Reviewing nanobody variants against the CapF C-terminal domain

The target is a bacterial protein annotated as capsular polysaccharide assembling protein CapF C-terminal domain-containing protein.

Target sequence: MLEIFELADTGDARGSSFGPPPDFFAERFPLGDLHLTTVLPGAVRGNHFHLERHELLTVLSTGPWSLHWDEGEGTAVHTRAFGPGAVLIRVPLRASHAVRNDGTTPLQVIGMTDGPFDPARPDAYPRDVV

Starting nanobody (VHH), numbered sequentially along the chain: QVQLQESGGGLVQAGGSLRLSCAASGRTSSIWVTGWFRKAPGKEREFVAAIKESSGYLYYADSVKGRFAFSRDNAKNTVYLQMNSLKPEDTAVYYCVALLDLGHGSPNRGYYDYWGQGTQVTVSS

Computed backbone of the complex, before any changes:
Amino acid sequence: MLEIFELADTGDARGSSFGPPPDFFAERFPLGDLHLTTVLPGAVRGNHFHLERHELLTVLSTGPWSLHWDEGEGTAVHTRAFGPGAVLIRVPLRASHAVRNDGTTPLQVIGMTDGPFDPARPDAYPRDVV
Amino acid sequence: QVQLQESGGGLVQAGGSLRLSCAASGRTSSIWVTGWFRKAPGKEREFVAAIKESSGYLYYADSVKGRFAFSRDNAKNTVYLQMNSLKPEDTAVYYCVALLDLGHGSPNRGYYDYWGQGTQVTVSS
């Protein structure tokens, strides 16, 4: 199942600071690729799933946004709304997922996968969840 | 939604050079990867080279490393493949391909969403 971790802001007068919960990396995540994306107001990013690459997403937003996902082809679509802050998401194989910016300011998404990008056989498949 | 048009193929002697072009039009801002595949008679399509648009990183098949080079003209939404030191085994139809960063409909049964019509490269011995 897709796992959602709302991160605590441990910053100070210099600004926000976020980190994963304790033991999040007790099972190692071999970082194979990194992907940074800005999502403009009203835009949707994602609507894809992976067959071989596990994915970690971090969303940093100063406004409202929503996560949309399923658990595989033919499964129910889930939706969850969020406010400002940071959220870390563990995406399992076959789960299509999308981030929608429901606010008026850009938000940032950092995607990490556990294997290198392979241009001979890309591992990204479309399925709309929003 | 995206159209790809290859050009620059032709007949060349072994050791020679060609430059392929691929112009993209339509919804090009969603392209995540632009690349080249080739198909020789009696063989399966094989990967040649690609650029990951978000990072600018270039990828080459082992058989072309050091001989082929990518470049890109973002203003024209065009990529180029400079092919040097050509060998008879490089003879193939070369296809420009694009993979979108998707929020879109149909499952693609191939590896890439869009394919050009192809341009013939023939290397004589």

All structures and binding effects here are computed predictions, not measurements.

The first variant, K52M in the binder's CDR2, improves predicted affinity over the starting design. With lysine the model cannot place the binder reliably, whereas methionine rests against target F117. A flexible, nonpolar side chain suits an aromatic ring and may give the binder a foothold. This variant becomes the parent, meaning the best design so far and the basis for further changes.

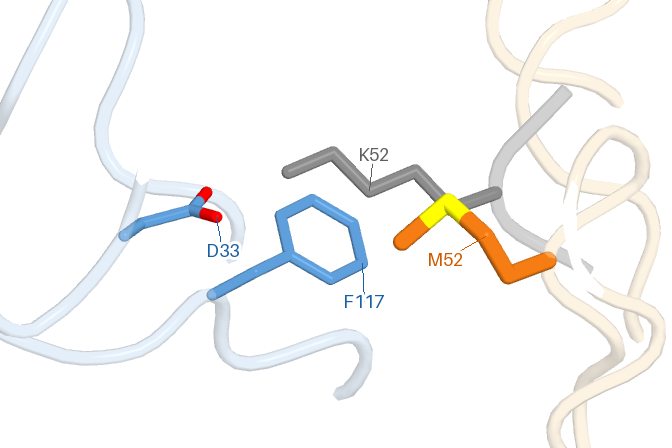
K52M is shown with target D33 and F117; in close-ups the old side chain is gray, the new one orange and target residues blue. In every panel, a dashed line is a polar contact in that particular model; the description keeps to bonds found in a majority of the models.

Together, G103Y and Y111T in CDR3 make the binder stickier toward the target in the model. Glycine 103 offers a backbone hydrogen bond to target G46, and tyrosine instead lays its ring against target H48 and A124. Threonine 111 only grazes target P122, giving up tyrosine's packing on R121, P122 and Y125. The new ring may outweigh that loss, though neither change is tested alone. Both carry forward.

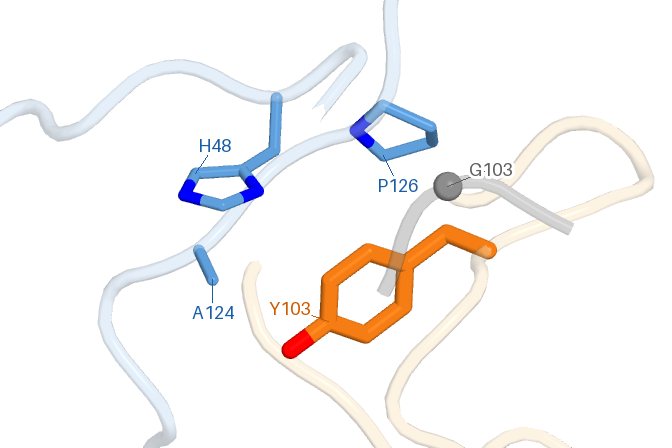
G103Y is shown with target H48, A124 and P126, the old binder overlaid on the new pose.

For the variant with W32Y in CDR1 and Y103G and P107G in CDR3, predicted binding is diminished. Tyrosine 32 keeps tryptophan's contact with target F117 and adds H35, while position 107 only brushes target P126 either way. Glycine 103 loses the ring's packing and merely skims target G46 and H48, which seems the likeliest cost. The parent stays.

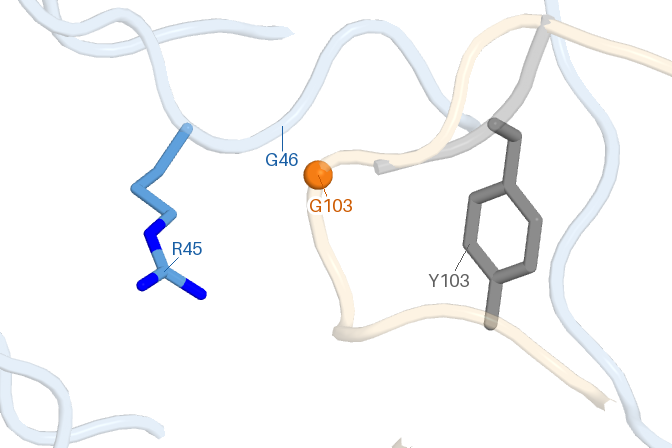
Y103G is shown with target R45 and G46, the old binder overlaid on the new pose.

Against the parent, the combination of M52R, L102P and H104L likely wins on predicted binding. Arginine 52 trades methionine's packing on target F117 for a salt bridge with target D33. In CDR3, two positions without stable contacts now engage: P102 hydrogen-bonds through its backbone to target H48 and sits against A124, and L104 lies along target R45, whose stem offers a nonpolar surface.

Elsewhere, binder D101 gains a hydrogen bond to target H35, binder R109 meets target P126, and binder G110 pairs its backbone with that of target A124. Proline may help organize the loop, but the credit belongs to the set, and all three changes are kept.

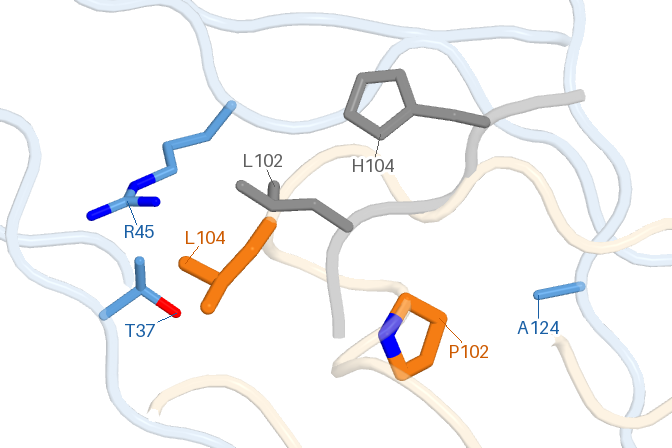
L102P and H104L are shown with target T37, R45 and A124, the old binder overlaid on the new pose.

Where E53L, S106P and P107G are made, the binder's predicted affinity climbs. Position 53 in CDR2 has no lasting contact before or after. Proline 106 settles against target P126, which serine only grazes, and glycine 107, like the proline it replaces, stays at the fringe, near target A124 and P126.

Moving the proline may reshape the turn. Binder L104 adds packing on target T37 and a backbone hydrogen bond with target G46. Binder Y103 leaves target H48 and hydrogen-bonds to target R53, while binder P102 comes off target A124. This variant is the new parent.

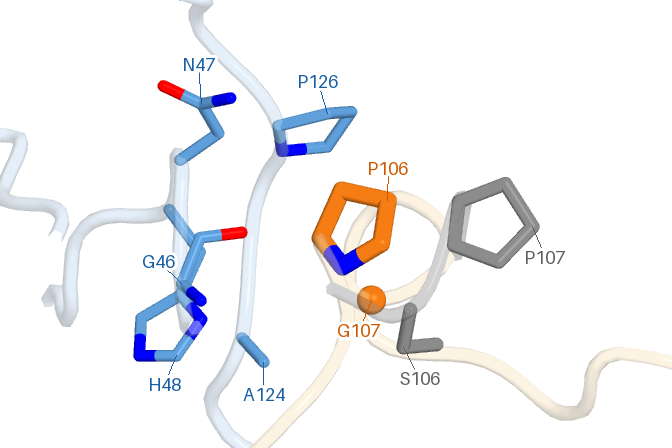
S106P and P107G are shown with target G46, N47, H48, A124 and P126.

Judged against the parent, L99P with T111K confers much weaker predicted binding. Leucine 99 in CDR3 packs against target F117 and P122, and proline holds neither. Position 111 stays marginal, brushing target A124 instead of P122. The pose moves: binder R52 reaches target F117, but binder W32 and V33 lose it, and binder P102 loses its bond to target H48. Removing leucine from this hydrophobic patch is a plausible cause. Neither change is kept.

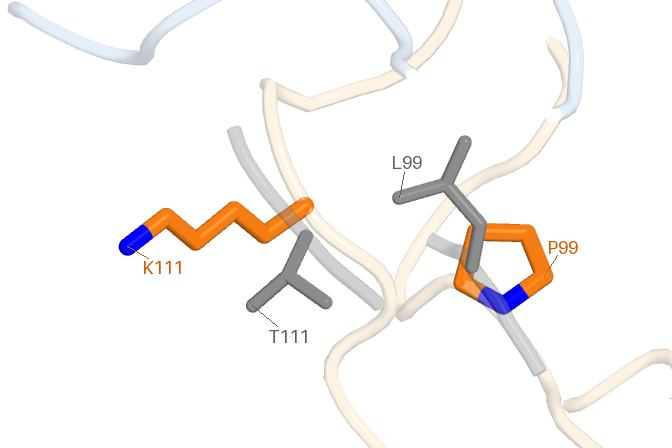
L99P and T111K are shown with the old binder overlaid on the new pose and no target residue near enough to draw.

The pair W32L and N108A improves predicted affinity. Leucine 32 gives up tryptophan's packing on target F117, position 108 only grazes target A124 in both forms, and binder Y103 loses its hydrogen bond to target R53. These contacts do not explain the gain, although they suggest that an aromatic residue at 32 is dispensable. Both changes join the parent.

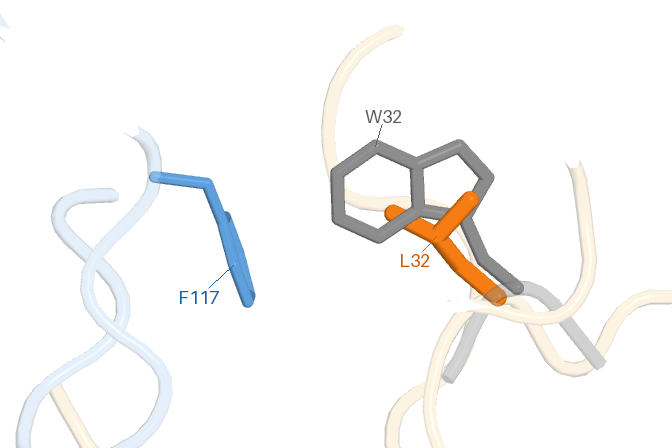
W32L is shown with target F117.

Combined, Y103F, G105V and Y112G leave the binder far less sticky in the prediction, with no dependable pose. In the parent, binder Y103 now hydrogen-bonds to target D33 and packs against H35, and phenylalanine lacks the hydroxyl for that bond. Binder G105 bonds through its backbone to target H48, where valine may crowd the turn. Binder Y112 covers target P119 and P122 and bonds to the P119 backbone, work that requires its side chain. Any of these could be responsible, and the parent stands.

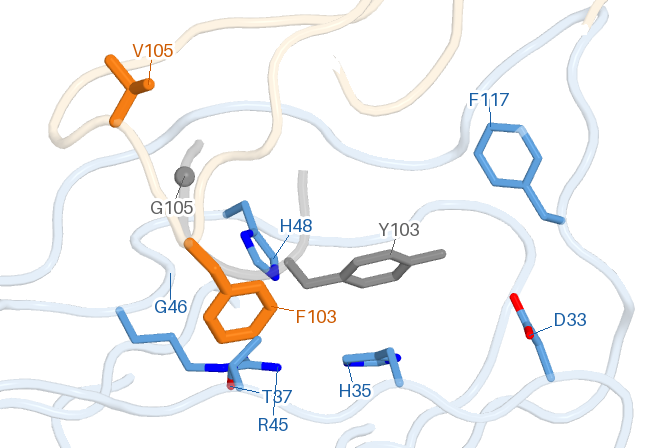
Y103F and G105V are overlaid on the parent's pose, with target D33, H35, T37, R45, G46, H48 and F117.

In the variant with P102L and P106Y, predicted binding is sharply diminished. Leucine 102 loses the backbone bond to target H48 and only skims G46, while tyrosine 106 finds no stable replacement for target P126. The binder shifts, and its L104 loses both target T37 and the bond with G46. The two prolines may hold the intervening residues in shape, so that replacing them costs more than their own contacts. The variant is dropped.

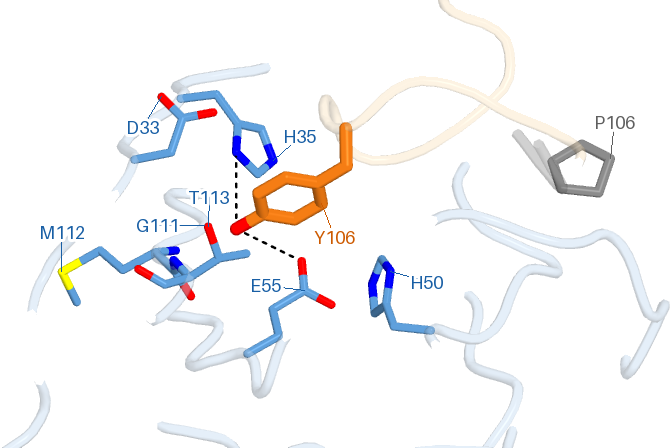
P106Y is shown with target D33, H35, H50, E55, G111, M112 and T113, the old binder overlaid on the new pose.

Against the parent, T111I alone likely loses on predicted binding. Both side chains make only glancing contact with target P122, but neighboring binder G110 loses its backbone bond with target A124. Isoleucine is branched like threonine but larger and without a hydroxyl, so position 111 may matter through the local loop shape. Threonine stays.

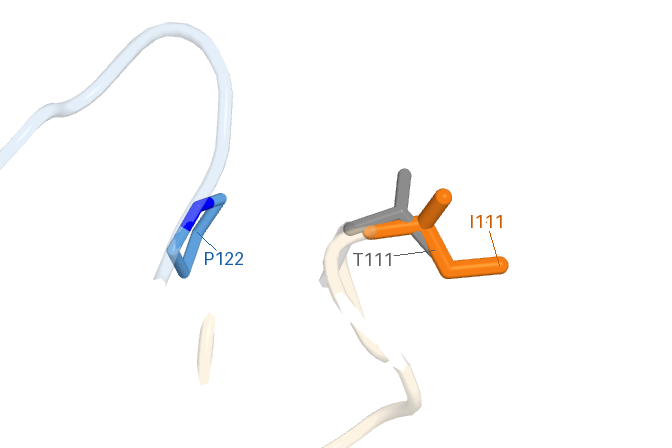
T111I is shown with target P122.

Where R52K and G105F are made, predicted affinity falls steeply and no reliable pose remains. Lysine keeps the positive charge but may not reproduce arginine's salt bridge with target D33, being shorter and lacking the broad guanidinium group. Phenylalanine adds bulk where glycine's backbone bonds to target H48. Both substitutions tried at 105 accompany a loss of the pose, though neither is isolated. The parent is unchanged.

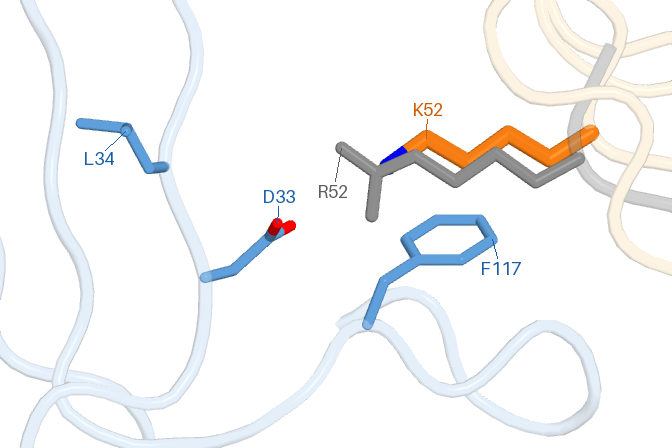
R52K is shown with target D33, L34 and F117.

Judged against the parent, P102V with A108G confers much poorer predicted binding. Valine 102 keeps the backbone bond to target H48 and even adds packing on A124, while glycine 108 brushes target A124 just as alanine does. The contacts do not account for the drop. Both changes allow more backbone freedom, which might make the bound loop shape less favorable. Neither is adopted.

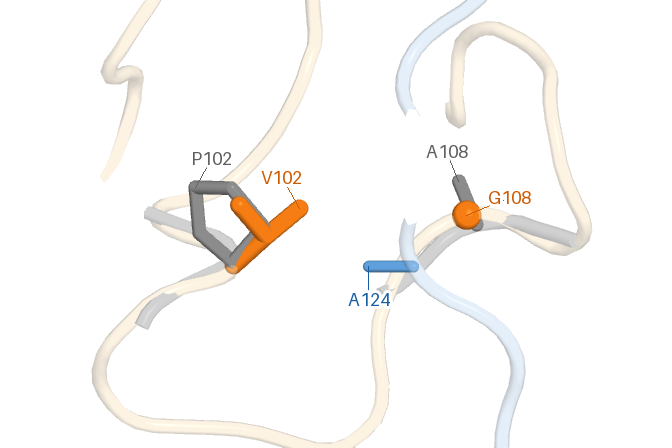
P102V and A108G are shown with target A124.

The set L104I, P106Q and G110T greatly weakens predicted affinity, and the model cannot settle on a pose. In the parent, binder L104 fits against target T37 and R45 and bonds to G46, binder P106 meets target P126, and binder G110 bonds to target A124. Isoleucine and threonine branch next to the backbone and could disturb those bonds, while glutamine removes proline's constraint. The effects cannot be separated, and the parent stays.

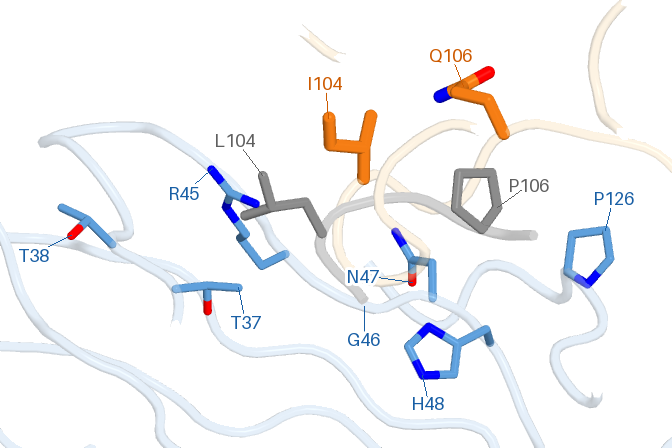
L104I and P106Q are shown with target T37, T38, R45, G46, N47, H48 and P126.

Restoring two starting residues with P106S and T111Y makes the modelled binder far less sticky. Serine 106 loses target P126, and tyrosine 111 loses threonine's light touch on target P122 without recovering its earlier packing. Binder L104 lets go of target T37 and G46, and binder G105 of target H48. This again fits a role for proline 106 in shaping the turn, though tyrosine may contribute. Both reversions are discarded.

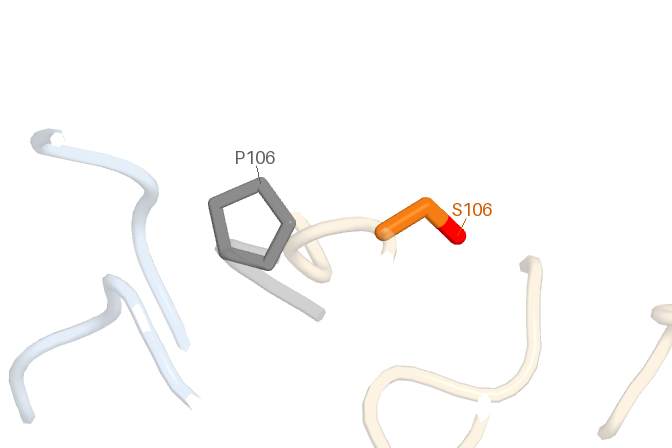
P106S is shown with the old binder overlaid on the new pose and no target residue near enough to draw.

For the variant with L99I, Y103D and G110P, predicted binding is greatly diminished, and no trustworthy pose emerges. Isoleucine 99 alters the shape that fits target F117 and P122. Aspartate 103 removes the ring from target H35 and may repel target D33. Proline 110 has no backbone NH and restricts the segment that bonds to target A124. Each is a possible cause, and none is kept.

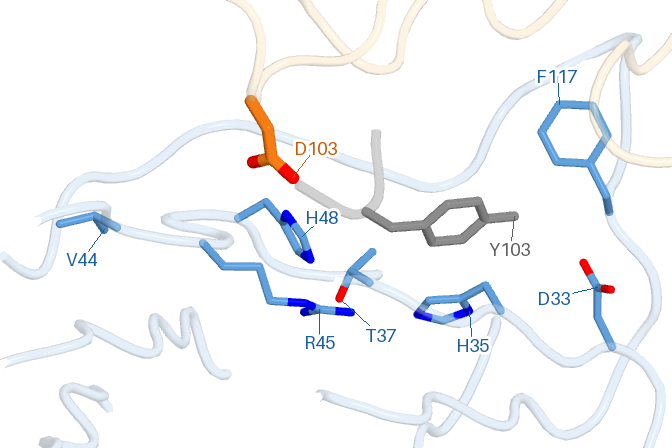
Y103D is overlaid on the parent's pose, with target D33, H35, T37, V44, R45, H48 and F117.

The best design overall is the parent established by W32L and N108A. It also carries K52R, E53L, L102P, G103Y, H104L, S106P, P107G and Y111T. Its predicted binding is far better than the starting design's, and its interface is modelled with confidence.

Final sequence: QVQLQESGGGLVQAGGSLRLSCAASGRTSSILVTGWFRKAPGKEREFVAAIRLSSGYLYYADSVKGRFAFSRDNAKNTVYLQMNSLKPEDTAVYYCVALLDPYLGPGARGTYDYWGQGTQVTVSS

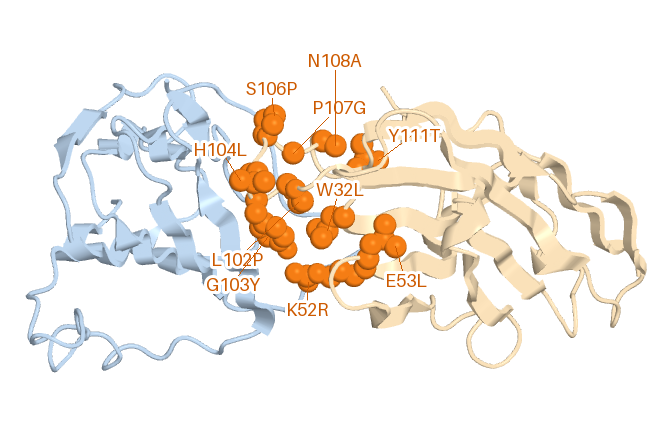
The final complex is shown with the target pale blue, the binder pale orange and side chains that differ from the start as orange spheres.

The predictions favor nonpolar and aromatic side chains over the target loop from F117 to P122. Binder V33, Y59 and L99 gather on target F117, while framework residues F37 and F47 cover target A120. Binder F47, Y59 and Y112 meet target P119, and binder L99 and Y112 meet target P122. On the target's strands, the models prefer arginine at binder position 52 to pair with D33, tyrosine at 103 to bond to D33 and pack against H35, and leucine at 104 against T37 and R45.

Much of the remaining interface depends on the CDR3 backbone, with binder P102, L104 and G105 bonding to target G46 or H48, and binder R109 and G110 to target A124. The predictions favor prolines at 102 and 106, the latter joining binder R109 against target P126, along with glycines at 105 and 110 and threonine at 111. They argue against bulk at those glycines, replacing those prolines, proline at 99 and an acidic residue at 103, although most of this evidence comes from combined changes. Even a mild-looking substitution in this loop, such as T111I, can lower predicted affinity.